Nanobody substitutions against a LytTR family protein

The target is a LytTR family DNA-binding domain-containing protein from Lactobacillaceae.

Target sequence: MAEKQNEAAAYHRENLFSYKIGPRFFSLPLKEVVYLYTEKENPGHINLLAVTRKVTFPGNLNALEAQYPMLFRCDKSYLVNLSNIANYDSKTRSLSFIDGSEAKVSFRKSRELVAKLKQMM

Starting nanobody, numbered sequentially along the chain: QVQLQESGGGLVQAGGSLRLSCAASGTTSGIYRSGWYRQAPGKEREFVAAIFKDGSTLYADSVKGRFTISRDNAKNTVYLQMNSLKPEDTAVYYCAVVKFTGGPNLVKRYWGQGTQVTVSS

Co-folded model of the target and the binder:
């Protein structure tokens, strides 16, 4: 009953991405996430690009990767939502996203990415 | 190659409705996301709505509750029903699809030519 109800709810509702800034809690539908990334200049913080917002919050990409297994770790600094990419060129390992921004896929992750993209067909 | 043709744009008074259509032709297999974007004069093109292969949808916050994206797979056509239109919705509306290809760009986005929507006060 509870397991079946949870599966039905997940199927019929958007899964949420959640973050916290100070005492305030925020969420958005997971499918709005385009990518998350870190910058060397701002350690301990995550930059979120979503379809409708850009925000920075305290966090750790390794933890977010474990919490959101549907997101793809394309290199050490990027966790991306493959549903929101616009282009992928396998020769250059260059991803582009719905907002026109780009990221590079590490050589180690390139075969896994191609396999996941083919599953989305 | 995918060719996209938008139709259904025009002039409408605030509070009115329009329905946009986007017909896809050419090699349409492998489309896993279809959507609408818009560009007002002097502004960058912005996301409006998307429909995914699994039927789930995504909307920009500015159009939620007023716009509905839908799809007719038999006709390779995507629709945008726009209700409660506001002058701020005035823009050229572009259809886009993202598909898996067999070429060097494993994932590629294709654009239509655009259709003008003008909402008068």
């Amino acid at each position: 009953m509870a397991e079946k109800q949870n599966e039905a709810a997940a199927y019929h509702r958007e899964n949420l991405f959640s973050y916290k800034i100070g005492p305030r809690f925020f969420s958005l539908p997971l499918k709005e996430v385009v990518y998350l990334y870190t910058e060397k200049e701002n350690p301990g913080h995550i930059n979120l690009l979503a379809v409708t917002r850009k925000v920075t919050f305290p966090g750790n990409l390794n933890a977010l990767e474990a919490q959101y297994p549907m997101l793809f770790r394309c290199d050490k600094s990027y966790l991306v939502n493959l549903s929101n990419i616009a282009n992928y060129d396998s020769k250059t390992r260059s991803l582009s996203f719905i907002d026109g921004s780009e990221a590079k896929v590490s050589f180690r992750k390139s075969r896994e990415l191609v396999a996941k993209l083919k599953q989305m067909m | 190659q995918v060719q996209l043709q938008e139709s259904g744009g025009g002039l409408v008074q605030a509070g009115g409705s329009l329905r946009l259509s986007c017909a896809a032709s050419g090699t349409t297999s492998g489309i896993y996301r279809s959507g609408w974007y818009r560009q007002a004069p002097g502004k960058e093109r912005e996301f409006v709505a998307a429909i995914f292969k699994d039927g789930s949808t995504l909307y920009a916050d500015s159009v939620k509750g007023r716009f509905t994206i839908s799809r007719d797979n038999a006709k390779n056509t995507v629709y945008l029903q726009m209700n409660s239109l506001k002058p701020e919705d005035t823009a050229v509306y572009y259809c886009a699809v993202v598909k898996f290809t067999g070429g060097p760009n494993l994932v590629k986005r294709y654009w239509g030519q655009g259709t003008q929507v003008t909402v008068s006060s």

All structures and binding outcomes here are computed predictions, not experimental measurements.

Round 1. The substitution is Phe100 to Gly in the binder's CDR3 loop, where the ring rests on target Met121. Judged against the running best, here the starting design, the variant's predicted hold is about the same. Glycine only grazes Met121, while binder Tyr32 gains packing on target Ser83 and binder Val107 loses packing on target Tyr88. The ring appears dispensable, but with nothing gained, Phe100 stays.

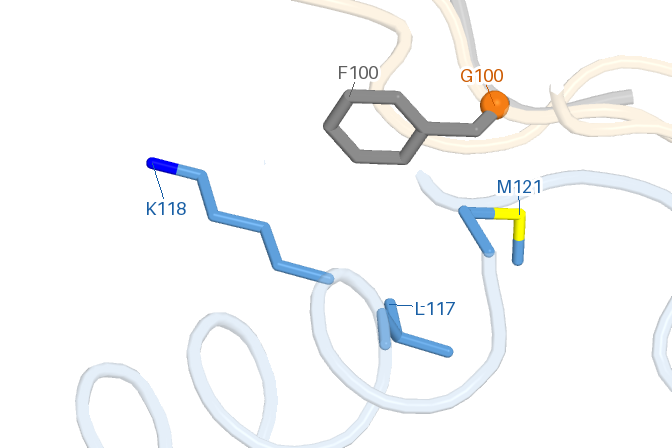
Phe100 to Gly, with the old side chain gray, the new residue orange, and target Leu117, Lys118 and Met121 blue. Dashes in these pictures mark polar contacts in a single prediction; the text counts only contacts that most of the models share.

Round 2. Tyr59 to Asn changes a CDR2 residue that just brushes target Thr52. The substitution leaves predicted binding essentially unchanged. Asparagine lightly touches target Val51 and Thr52, and binder Val107 again loses its packing on target Tyr88. Position 59 is probably too peripheral to matter much, and Tyr59 stays.

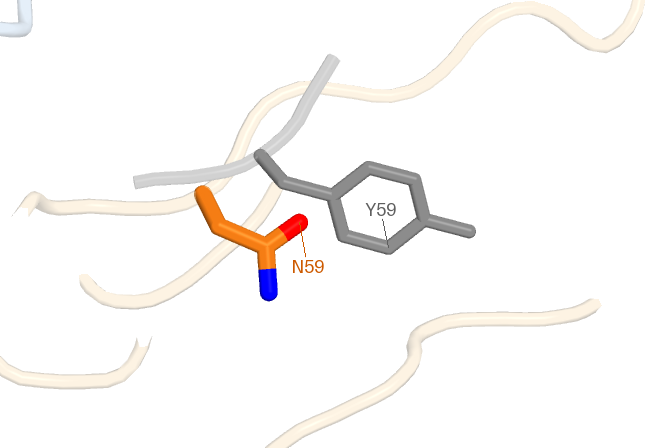
Tyr59 to Asn, with no target residue close enough to draw.

Round 3. Arg109 to Trp replaces a CDR3 residue that packs against target Ala86, pairs with its backbone, and hydrogen-bonds to the backbone of target Ile98. Modeling suggests that the substitution, versus the running best, greatly loosens binding. The variant cannot be placed reliably, so Arg109 stays. A rigid indole may fit poorly where a flexible, polar side chain reaches the target backbone.

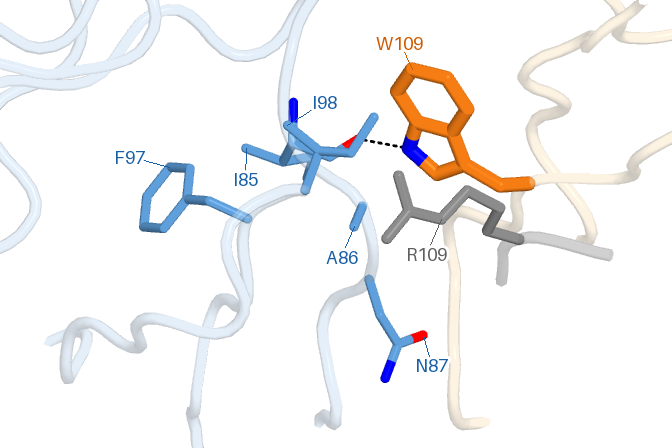
Arg109 to Trp, near target Ala86, Asn87, Phe97 and Ile98.

Round 4. Val98 to Ala trims a CDR3 side chain lying against Ala86, on a target strand. Against the running best, the variant's predicted hold is far looser. No dependable complex emerges, and Val98 stays. The branched side chain may fill space beside the strand or brace CDR3, though its modest contact does not by itself explain so large a loss.

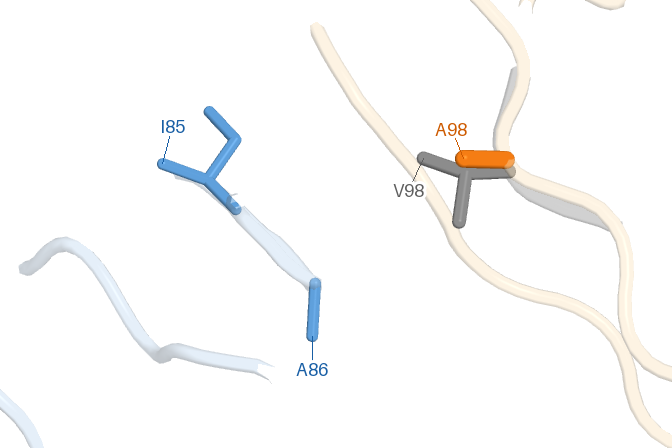
Val98 to Ala, beside target Ile85 and Ala86.

Round 5. Val107 to Arg alters a CDR3 residue that packs among target Ile85, Asn87, Tyr88 and Leu117 and shares a backbone hydrogen bond with Tyr88. The substitution is predicted to weaken binding severely. The model finds no convincing arrangement, plausibly because a long, charged side chain is costly to bury in this largely nonpolar site. Val107 stays.

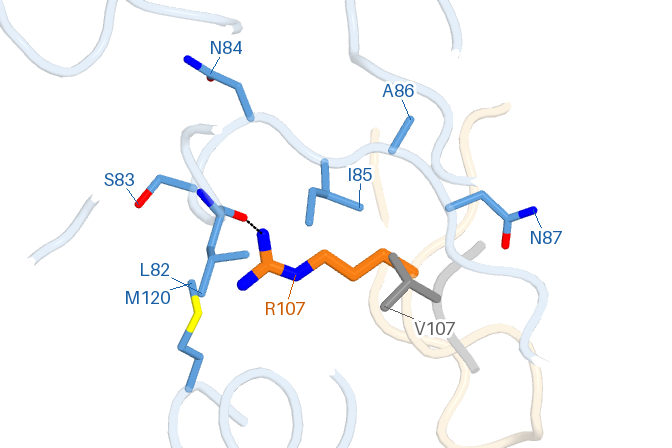
Val107 to Arg, with target residues including Ile85, Ala86, Asn87 and Met120.

Round 6. Leu58 to Ala shortens a CDR2 side chain that lies against target Lys31, Glu32 and Val51. Modeling suggests much looser binding than in the running best. The variant's position on the target is uncertain, and Leu58 stays. Leucine likely covers Val51 and the hydrocarbon stems of the charged residues, a surface that alanine is too short to reach.

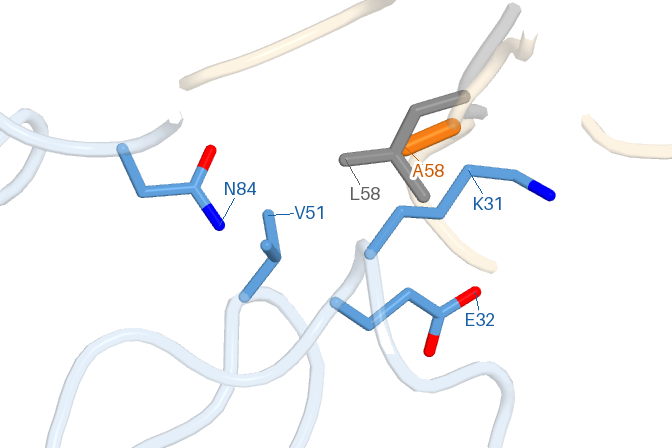
Leu58 to Ala, near target Lys31, Glu32, Val51 and Asn84.

Round 7. Tyr32 to Ser removes a CDR1 ring that leans on Met120, in a target helix. Judged against the running best, the variant's computed hold is much looser. There is no trustworthy pose from which to read new contacts. Serine keeps a hydroxyl but lacks tyrosine's reach and broad face, which suggests that these matter here. Tyr32 stays.

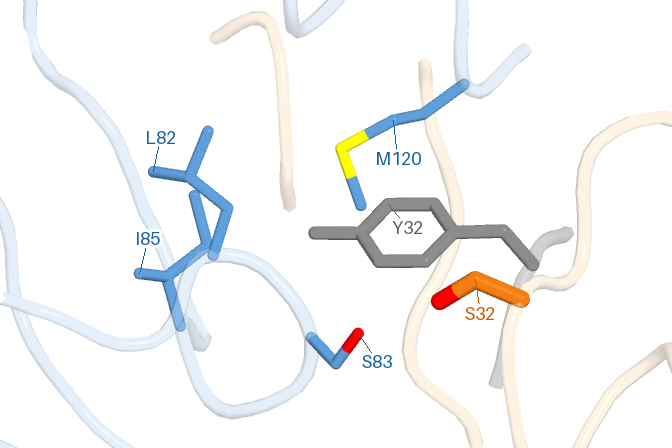
Tyr32 to Ser, near target Leu82, Ser83, Ile85 and Met120.

Round 8. Val107 to Ser puts a small polar residue at the CDR3 position facing target Ile85, Asn87, Tyr88 and Leu117. The substitution sharply weakens predicted binding. The complex is not reliably modeled, and Val107 stays. Since small serine fares as poorly as large arginine, lost nonpolar packing is a likelier shared cause than crowding.

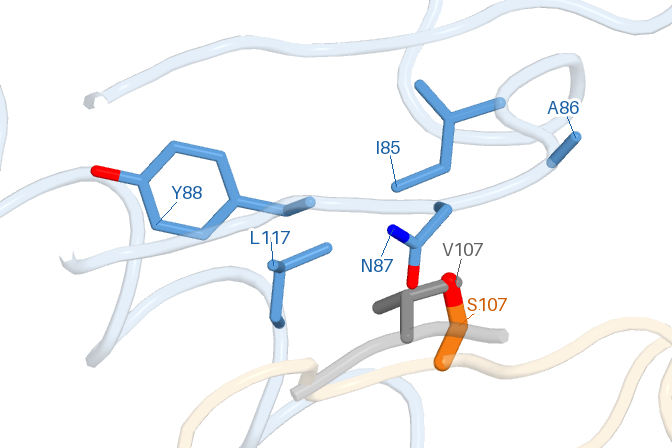
Val107 to Ser, among target Ile85, Ala86, Asn87, Tyr88 and Leu117.

Round 9. Leu106 to Val changes a CDR3 residue that pairs with the backbone of target Tyr88 and packs against Tyr88, Ser90 and Val114. The modeled complex suggests that this tightens binding versus the running best. Valine keeps the backbone bond and the Tyr88 packing but loses the other contacts, and binder Val107 stops packing against Tyr88. The contacts do not explain the gain, though a beta-branched residue may favor the extended shape needed for strand pairing. Val106 is carried forward.

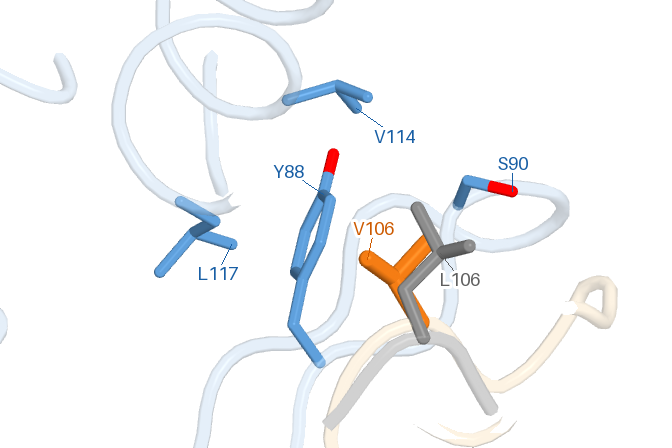
Leu106 to Val, beside target Tyr88, Ser90, Val114 and Leu117.

Round 10. Thr57 to Gln lengthens a CDR2 residue that only skims target Lys31 in the running best. The variant's predicted hold is neither appreciably firmer nor looser. Glutamine makes no lasting contact, although Lys31 gains packing from binder Phe52 and a salt bridge with binder Asp54. These additions bring no evident net benefit, and Thr57 stays.

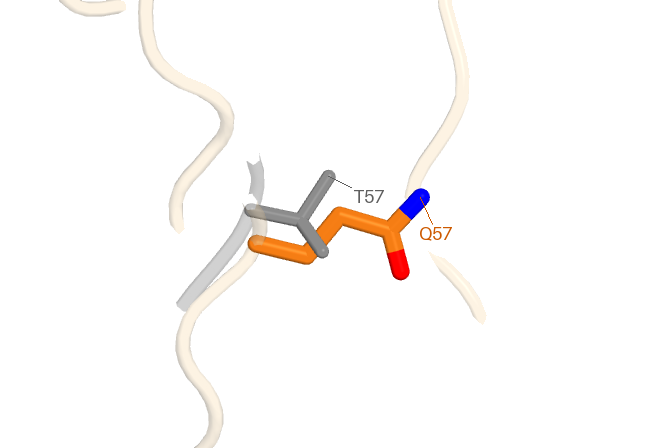
Thr57 to Gln, with no target residue near enough to show.

Round 11. Val107 to Phe enlarges the CDR3 residue that now packs against target Ile85, Asn87 and Leu117 while bonding to the Tyr88 backbone. The substitution strengthens predicted binding. The ring lies on target Leu117 and Met120, and the residue's strand contacts are absent from this model. Binder Tyr32 gains a hydrogen bond to the target Ser83 backbone, and framework Tyr37 packs against target Ile98 and bonds to its backbone. Binder Phe52, Phe100 and Pro104 lose interactions with target Ser83, Leu117 and Ser90, respectively. A larger nonpolar group probably fills the site better, without the polarity of arginine or serine. Phe107 is carried forward.

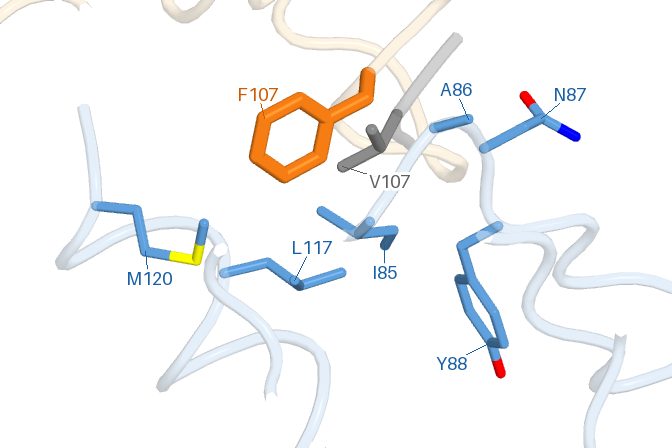
Val107 to Phe, with target residues including Ile85, Tyr88, Leu117 and Met120.

Round 12. Arg33 to Pro replaces a CDR1 residue that, in the running best, hydrogen-bonds to the backbone of target Ser83 and Ile85 and lies against Asn84 and Ile98. Modeling suggests that the substitution loosens binding drastically. No credible pose results. Proline cannot donate those hydrogen bonds and may also distort the loop. Arg33 stays.

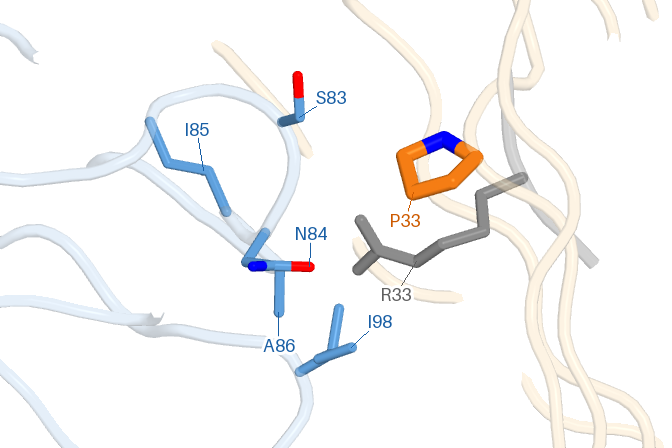
Arg33 to Pro, near target Ser83, Asn84, Ile85 and Ile98.

Round 13. Phe52 to Tyr adds a hydroxyl to a CDR2 ring in faint contact with target Ser83 and Asn84. Judged against the running best, the variant's predicted hold is firmer. Tyrosine hydrogen-bonds to Asn84 and packs against target Lys31 and Ser83, so the hydroxyl plausibly anchors the ring on this polar loop. Binder Tyr32 shifts its hydrogen bond from the backbone to the side chain of Ser83 and reaches target Met121, while binder Pro104 regains its backbone bond with target Ser90. Binder Leu58 and Asn105 lose packing on target Val51 and Tyr88, respectively. Tyr52 is carried forward.

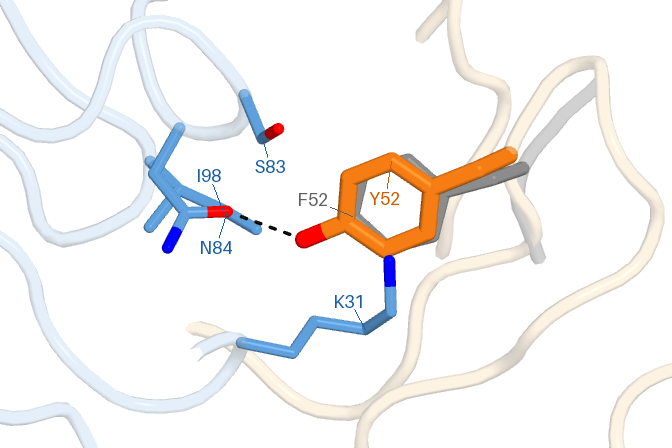
Phe52 to Tyr, beside target Lys31, Ser83, Asn84 and Ile98.

Round 14. Tyr32 to Gly removes the CDR1 side chain that now hydrogen-bonds to target Ser83 and rests against Ser83, Met120 and Met121. The substitution weakens predicted binding. Glycine holds no stable contact, and binder Phe107 loses its packing on Met120, though binder Leu58 regains target Val51. As with serine, the missing ring is the likely cause. The loss is milder than in round 7, but the designs also differ elsewhere. Tyr32 stays.

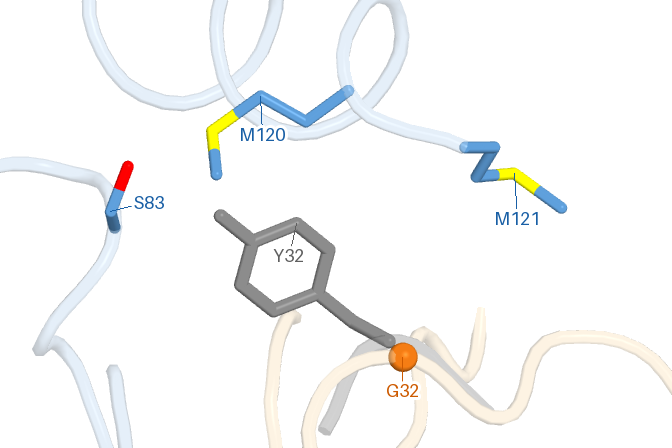
Tyr32 to Gly, near target Ser83, Met120 and Met121.

Round 15. Tyr59 to Phe takes the hydroxyl from a CDR2 residue that grazes target Val51 and Thr52. The modeled complex suggests no real change in binding versus the running best. Phenylalanine makes the same marginal contacts, which agrees with the tolerance of asparagine here and points to a minor role. Tyr59 stays.

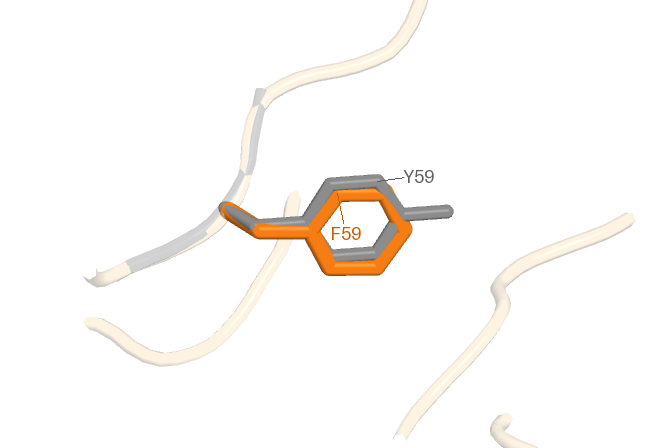
Tyr59 to Phe, with no target residue within drawing distance.

Round 16. Val106 to Ser changes the CDR3 residue that pairs with the target Tyr88 backbone and now packs against Tyr88, Val114 and Leu117. Against the running best, the variant's expected hold is far looser. The model cannot place it with confidence. Serine could in principle make the same backbone bond, so valine's nonpolar bulk and strand preference probably matter too. Val106 stays.

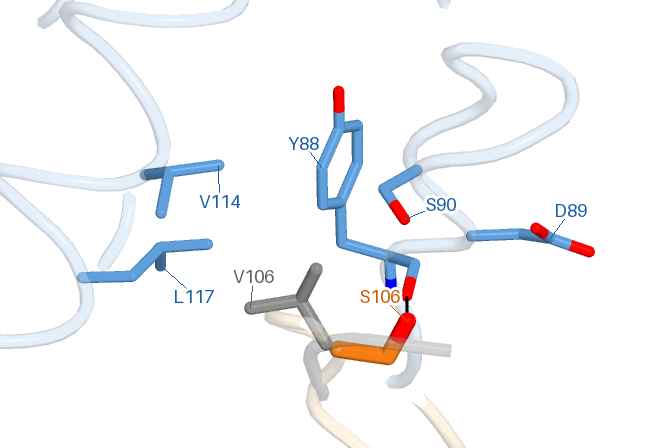
Val106 to Ser, near target Tyr88, Ser90, Val114 and Leu117.

Round 17. Tyr52 to Met replaces the CDR2 ring that lies against target Lys31 and Ser83 and hydrogen-bonds to Asn84. The substitution is predicted to weaken binding greatly. No reliable complex is obtained. Flexible methionine lacks both the hydroxyl and the flat ring, and the comparison with phenylalanine suggests that each may contribute. Tyr52 stays.

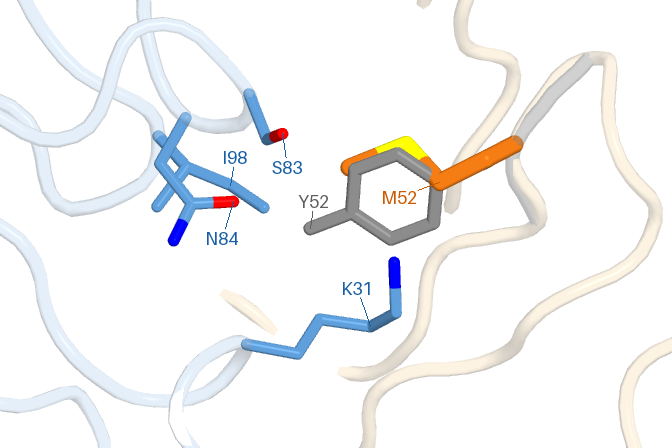
Tyr52 to Met, laid onto the earlier design's pose, with target Lys31, Ser83, Asn84 and Ile98.

Round 18. Arg33 to Phe puts a ring at the CDR1 position that bonds to the backbone of target Ser83 and Ile85 and packs against Asn84 and Ile98. The modeled complex suggests far looser binding than in the running best. Phenylalanine keeps only the Ile98 packing. Binder Tyr32 loses target Met121 and bonds to the Ser83 backbone instead of its side chain, binder Tyr52 loses target Lys31, and binder Leu58 and Asn105 regain target Val51 and Tyr88. Together with the proline result, this suggests that arginine's hydrogen bonds are what count. Arg33 stays.

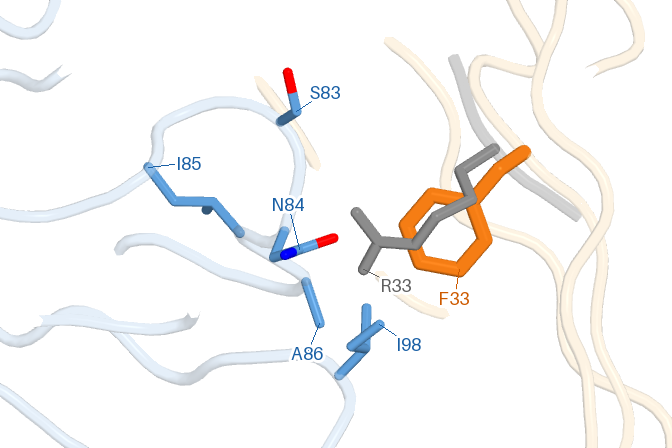
Arg33 to Phe, beside target Ser83, Asn84, Ile85 and Ile98.

The best design overall comes from round 13 and combines Leu106 to Val, Val107 to Phe and Phe52 to Tyr. It is predicted to bind far better than the starting nanobody, and its interface is modeled with confidence.

Final sequence: QVQLQESGGGLVQAGGSLRLSCAASGTTSGIYRSGWYRQAPGKEREFVAAIYKDGSTLYADSVKGRFTISRDNAKNTVYLQMNSLKPEDTAVYYCAVVKFTGGPNVFKRYWGQGTQVTVSS

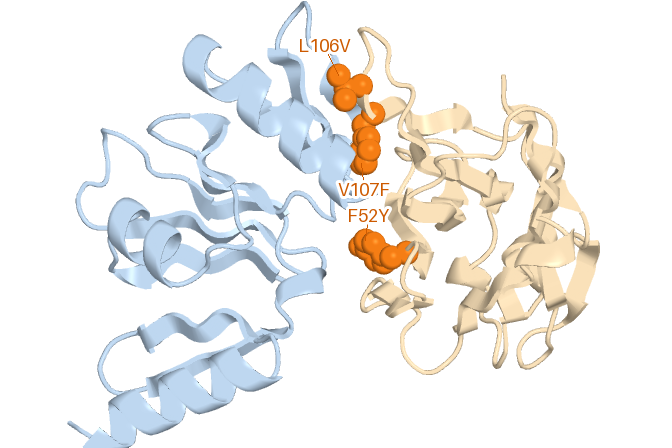
The whole final complex, with the target pale blue, the binder pale orange, and side chains that differ from the start as orange spheres.

The predictions favor a CDR3 that runs along the target from Ala86 to Ser90, with binder Pro104, Val106, Phe107 and Arg109 pairing backbone to backbone. Positions 106 and 107 call for nonpolar side chains that also reach the target helix bearing Val114, Leu117 and Met120. Of those tried, compact valine does best at 106 and phenylalanine at 107, which in the final model meets both strand and helix. Binder Val98 and Arg109 are worth keeping beside target Ala86.

Around the target loop from Ser83 to Ile85, the predictions favor binder side chains that both pack and hydrogen-bond: Tyr32, Arg33 and Tyr52. Leucine is preferred to alanine at binder position 58, next to target Glu32. Binder positions 57, 59 and 100 tolerate the substitutions tried but gain nothing from them.

On the binder, the predictions argue against polar or charged residues at 107, serine at 106, tryptophan at 109, methionine at 52, small side chains at 32, 58 and 98, and giving up the hydrogen-bond donors at 33.